Interviewer: This site on the large ribosomal subunit protein uL30, from Chloroflexota, mixes nonpolar side chains with hydroxyls and charges. How does a binder cover such a surface while compensating the polar groups for the water they lose?

The target sequence is: MPKPEQETPKTVRITLVRSPIGYSERQKATVRALGLRRLNQTVEHADSPTLRGMIAKIPHLVEVEEGNAL

The starting minibinder, of 92 residues, is: DEELLKSLGPYAPIYIKFKRALAESIEAGLQALENSDDPHARLMGEFLRQAQAGNISDDVDERLARVMESDPEAERFFQESVDLFAAAEANQ

Structure prediction before any mutation:
């Protein structure tokens, strides 16, 4: 077994679970800026106030799971 | 790193400056974007500041959407900037 590694920053996993088609262009920009391009795609970002502010614009389009903190 | 910088095209220099500024502080990073000669970099700074405050305006979102629609290198720069900024905040 390798030695324990240094703790990594907390991350969140964000999955696009609803198509942005039919929603406003501003909601589509936030989806794209997160790196989400396809339905059911998951991306991972460091959990931060800025990331939470972006998620807050699109709560109905994404599901959020904590990544390496669990 | 070299593949990322190629994908950023003309945005690679401001991305490097942004990354270096972020190593000093979150505010230094925001200032590097907001004071850039590149209007897309300035737009990114506006977006990140508003996202951090939890109040992304419709105007900033729509302007970002228009740039992303026509400029894939700018889109990559915006995506990488979000990732870098969020990581910097988490390491404070």
């Amino acid at each position: 077994m390798p030695k324990p590694e240094q703790e990594t920053p907390k991350t969140v996993r964000i999955t696009l679970v609803r198509s942005p088609i039919g929603y406003s262009e501003r909601q589509k920009a936030t989806v794209r800026a997160l790196g989400l391009r396809r339905l059911n795609q998951t991306v991972e970002h460091a959990d931060s106030p800025t990331l939470r502010g972006m998620i807050a614009k699109i709560p109905h389009l994404v599901e959020v799971e904590e990544g390496n903190a669990l | 790193d070299e593949e990322l910088l190629k994908s950023l095209g003309p945005y690679a220099p401001i991305y490097i400056k942004f990354k270096r500024a972020l190593a000093e502080s979150i505010e230094a990073g925001l200032q590097a974007l907001e004071n850039s000669d590149d209007p897309h970099a300035r737009l990114m700074g506006e977006f990140l500041r508003q996202a951090q405050a939890g109040n992304i305006s419709d105007d900033v979102d729509e302007r970002l959407a228009r740039v992303m629609e026509s400029d894939p290198e700018a889109e990559r720069f915006f995506q990488e900037s979000v990732d870098l900024f969020a990581a910097a905040e988490a390491n404070q």

Designer: We can examine that one mutation at a time, comparing each mutant with the current lead. Every structure and outcome here is computed, not measured.

Interviewer: Does asparagine in place of the binder's Glu89 make a stronger or weaker candidate?

Designer: Far weaker, by prediction. Glu89, on helix 6, hydrogen-bonds to the target's Ser48 and Thr50, including the Thr50 backbone. Asparagine is shorter and neutral, so it may be unable to sustain that network. No reliable bound structure emerges.

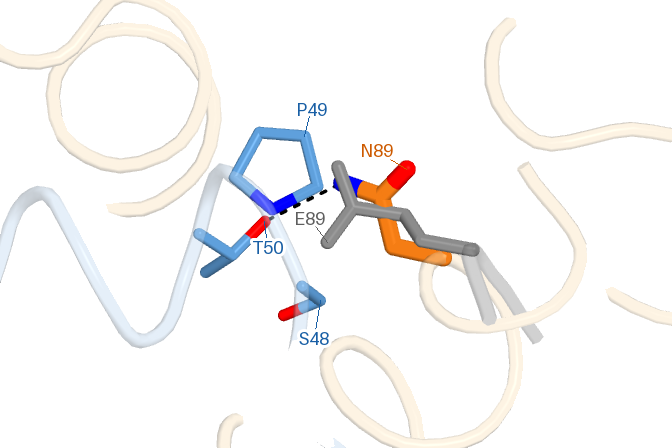
Asparagine (orange) in place of binder Glu89 (gray), with target Ser48, Pro49 and Thr50 (blue). Throughout, dashed lines are the polar contacts of just the one model drawn; only those that persist from model to model count as bonds in the text.

Interviewer: With arginine in place of Glu89, is binding more or less avid?

Designer: Much less avid in the prediction, again without a dependable pose. Arginine reverses the charge and donates hydrogen bonds where glutamate accepts them, which probably suits this spot poorly.

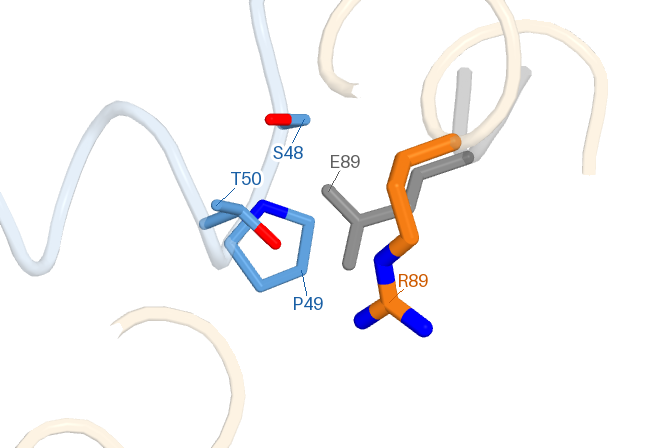
Arginine in place of binder Glu89, with target Ser48, Pro49 and Thr50.

Interviewer: Where does glutamine in place of the binder's Phe47 stand?

Designer: Far behind the starting design, as modelled. The ring, on helix 4, lies against the target's Met54. A polar amide presumably replaces that hydrophobic contact badly, though the mutant's placement is too uncertain to inspect.

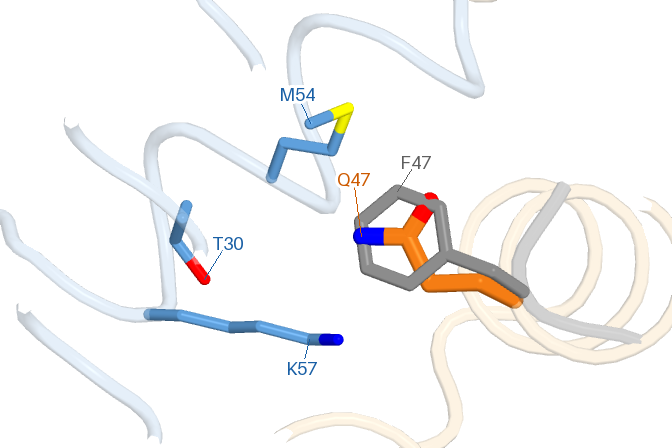
Glutamine in place of binder Phe47, with target Thr30, Met54 and Lys57.

Interviewer: Does isoleucine in place of the binder's Ala86 leave affinity unchanged?

Designer: No, predicted affinity increases, and this becomes the current lead. Alanine, on helix 6, only grazes the target's Ala46 and Ser48, whereas isoleucine nestles against Ala46, Thr50 and Leu51. Filling that space apparently outweighs losses elsewhere, including the hydrogen bond from binder Asp83 to target His45.

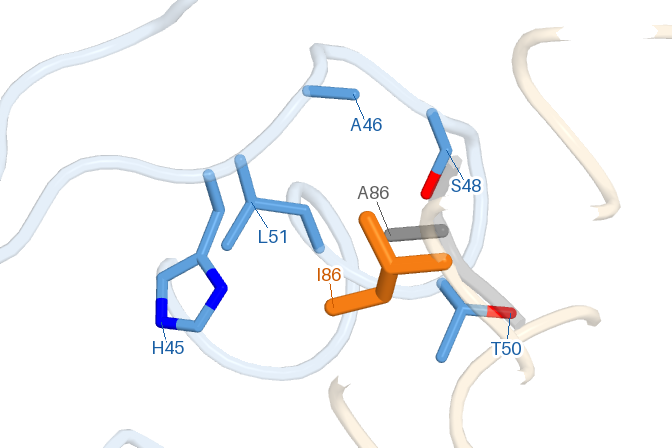
Isoleucine in place of binder Ala86, with target Ala46, Thr50 and Leu51.

Interviewer: Does the mutant with glutamine in place of Glu89 retain less affinity than that lead?

Designer: Yes, it is predicted to retain less. Glutamine keeps the hydrogen bonds to target Ser48 and Thr50, although binder Asp61 slips off target Lys57. With shape nearly conserved, I infer that a charged carboxylate accepts those bonds more strongly than an amide.

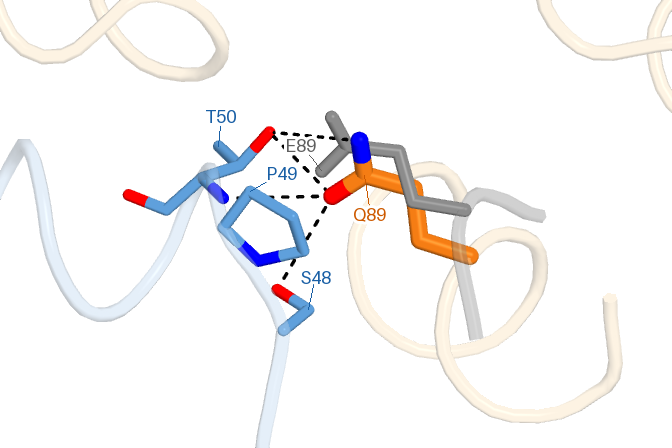
Glutamine in place of binder Glu89, with target Ser48, Pro49 and Thr50.

Interviewer: Is the binder stronger or weaker with aspartate in place of its Lys17?

Designer: Neither; the predictions are about equivalent, so the lead stays. Neither side chain at this helix 2 position makes lasting contact with the target, which may be why reversing the charge matters little.

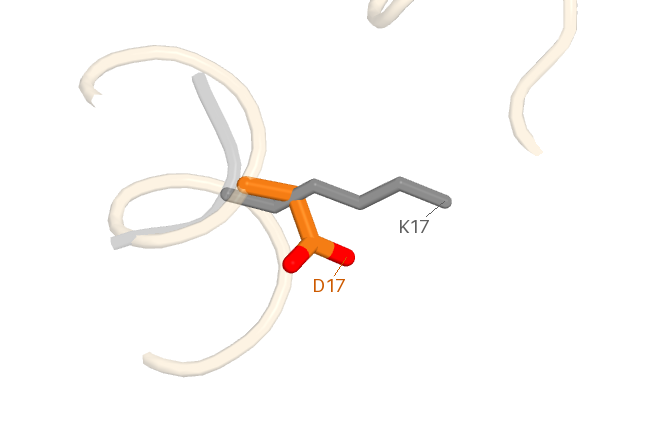
Aspartate in place of binder Lys17, with no target residue near enough to draw.

Interviewer: With lysine in place of Glu89, does it bind more or less avidly?

Designer: Far less avidly, the prediction says, and no trustworthy pose results. Like arginine, lysine is positive and cannot accept hydrogen bonds from target Ser48 and Thr50, a likely shared cause.

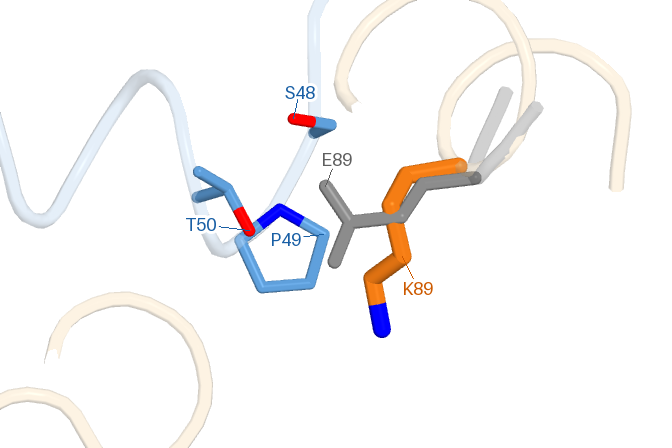
Lysine in place of binder Glu89, overlaid on the earlier design's pose, with target Ser48, Pro49 and Thr50.

Interviewer: Where does glutamine in place of the binder's Leu64 rank?

Designer: Behind the current lead in predicted binding. Leucine, on helix 5, rests on the target's Ala29, whose methyl group suits a nonpolar partner. Glutamine finds no stable contact. Nearby, binder Asp61 trades its hydrogen bond with target Thr30 for a salt bridge to Lys57.

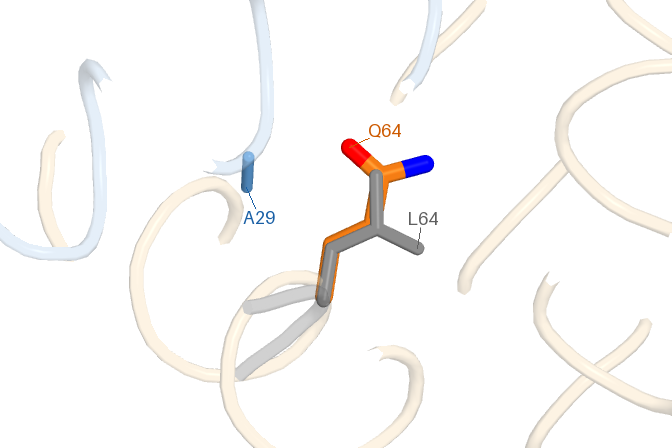
Glutamine in place of binder Leu64, with target Ala29.

Interviewer: Does isoleucine in place of the binder's Glu69 leave affinity intact?

Designer: Yes, computed affinity is about the same, and glutamate stays. The mutation removes a helix 5 negative charge near the target's Glu25, but isoleucine only brushes Arg26 and Arg32, and binder Ala65 loses contact with Glu25. Relieved repulsion and lost packing may cancel.

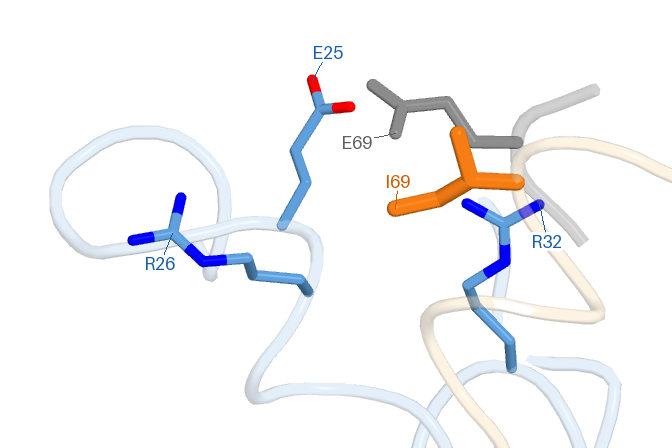
Isoleucine in place of binder Glu69, with target Glu25, Arg26 and Arg32.

Interviewer: Is less affinity retained with phenylalanine in place of the binder's Ile56?

Designer: Yes, less, as modelled. This loop isoleucine fits against the target's Met54 and Lys57, and its backbone hydrogen-bonds to Lys57. Phenylalanine touches Gly53 and Lys57, losing both Met54 and that bond. The ring may be too bulky, since binder Ala51 also leaves target Thr50.

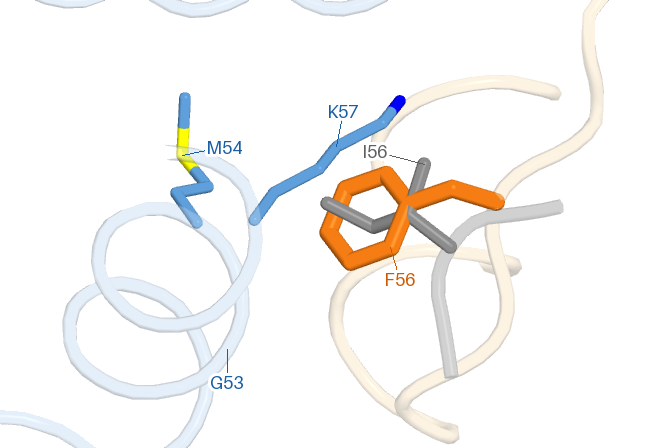
Phenylalanine in place of binder Ile56, with target Gly53, Met54 and Lys57.

Interviewer: Would serine in place of the binder's Val82 give a stronger or weaker candidate?

Designer: Neither; predicted binding is comparable, and valine is kept. Valine, on helix 6, meets the target's Met54, while serine scarcely reaches it or Ala33. That packing may be dispensable, or offset by new contacts, such as a hydrogen bond from binder Asp61 to the target's Gln27 backbone.

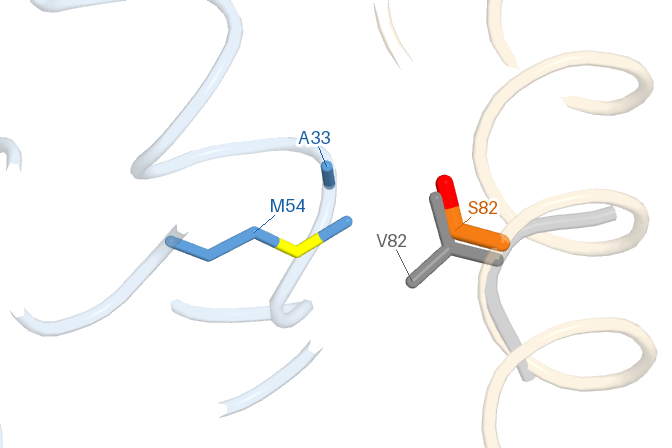
Serine in place of binder Val82, with target Ala33 and Met54.

Interviewer: Is binding more or less avid with glutamine in place of the binder's Asp58?

Designer: It is expected to be less avid. Aspartate, on helix 5, forms salt bridges with the target's Arg26 and Lys57. Glutamine still leans on Arg26 but makes neither bridge, suggesting that the charge is what counts.

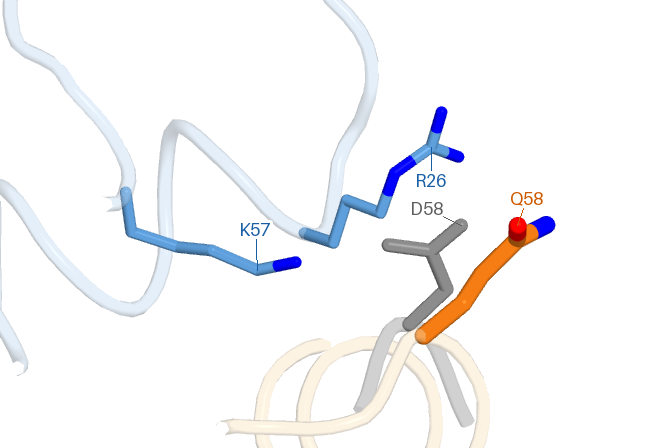
Glutamine in place of binder Asp58, with target Arg26 and Lys57.

Interviewer: Where does valine in place of Leu64 stand?

Designer: Behind the current lead, by prediction. Valine is nonpolar but shorter, and like glutamine it loses target Ala29. Hydrophobicity without reach seems insufficient.

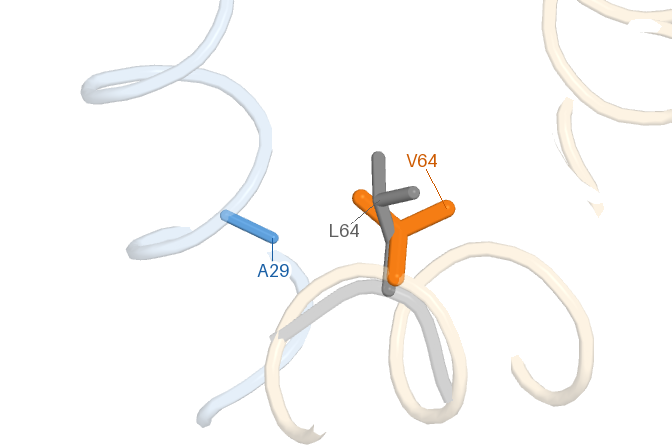
Valine in place of binder Leu64, with target Ala29.

Interviewer: Does leucine in place of the binder's Asp61 leave affinity unchanged?

Designer: No, modelled affinity rises, making this the current lead. Aspartate, on helix 5, lies against the target's Arg26 and Lys57 and hydrogen-bonds to Thr30. Leucine keeps the packing without the bond. It plausibly suits the hydrocarbon stems of those basic residues and costs less to bury. Binder Leu64 also comes off target Ala29, so that contact appears to depend on context.

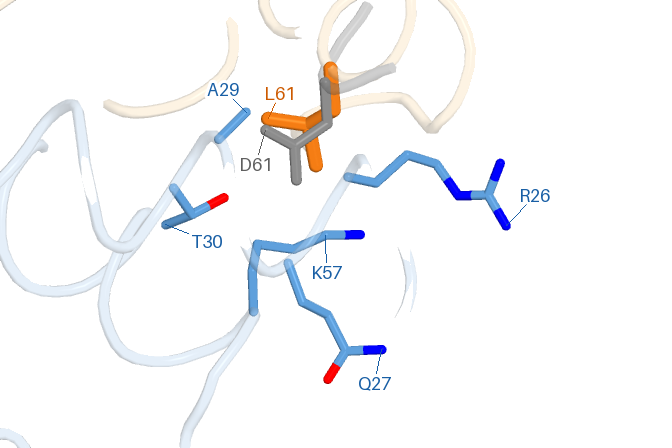
Leucine in place of binder Asp61, with target Arg26, Thr30 and Lys57.

Interviewer: Does the mutant with tyrosine in place of Glu89 retain less affinity?

Designer: Yes, the computed affinity is lower. Tyrosine settles against the target's Ser48 and Pro49 but lacks glutamate's hydrogen bonds to Ser48 and Thr50. Packing apparently cannot make up for them.

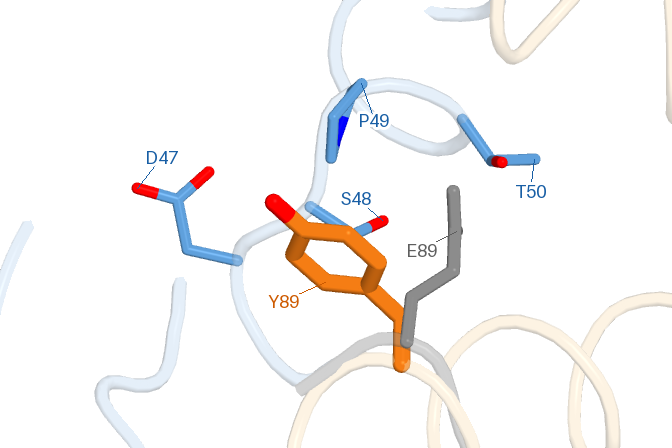
Tyrosine in place of binder Glu89, with target Ser48, Pro49 and Thr50.

Interviewer: Does serine in place of the binder's Asp1 make a stronger or weaker candidate?

Designer: Stronger, by prediction, and it is carried forward. Neither residue at this terminal loop position engages the target consistently, so the contacts do not explain the gain.

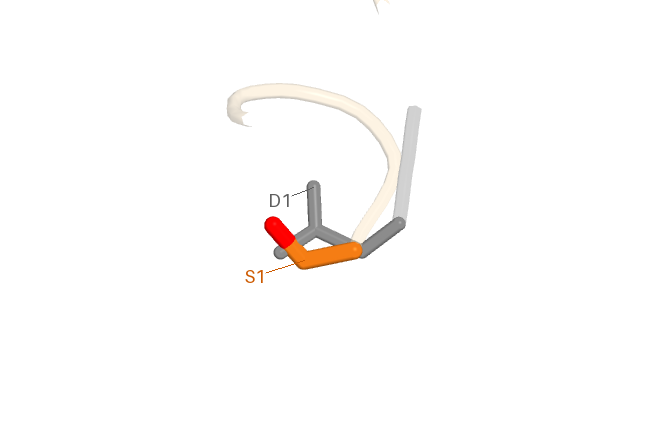
Serine in place of binder Asp1, with no target residue near enough to draw.

Interviewer: Which design is best overall?

Designer: The one combining Ser1, Leu61 and Ile86. Its interface is confidently modelled, and its predicted binding is far better than the starting design's.

Its sequence is: SEELLKSLGPYAPIYIKFKRALAESIEAGLQALENSDDPHARLMGEFLRQAQAGNISDDVLERLARVMESDPEAERFFQESVDLFIAAEANQ

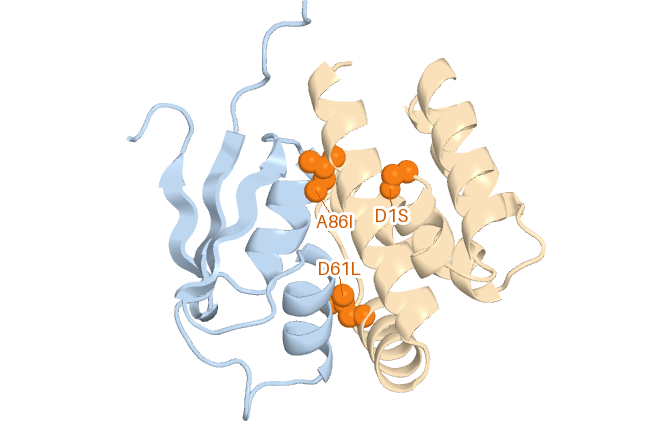
The final complex, with the target pale blue, the binder pale orange, and binder Ser1, Leu61 and Ile86 as orange spheres.

Interviewer: So what does this target want from a binder?

Designer: The predictions favor two acidic anchors: binder Glu89 accepting hydrogen bonds from target Ser48 and Thr50, and binder Asp58 pairing with target Arg26. They also favor well-fitted nonpolar side chains: Phe47 and Ile56 on the target's Met54, Ile86 against its Ala46, Thr50 and Leu51, and Leu61 along its Arg26 and Lys57.

On the binder, serine is preferred at position 1 for unclear reasons, while 17, 69 and 82 tolerate the mutations tried. The predictions argue against glutamine at 47 or 58, a bulky ring at 56, a shorter or polar residue at 64, and replacing Glu89, particularly with asparagine or a positive charge.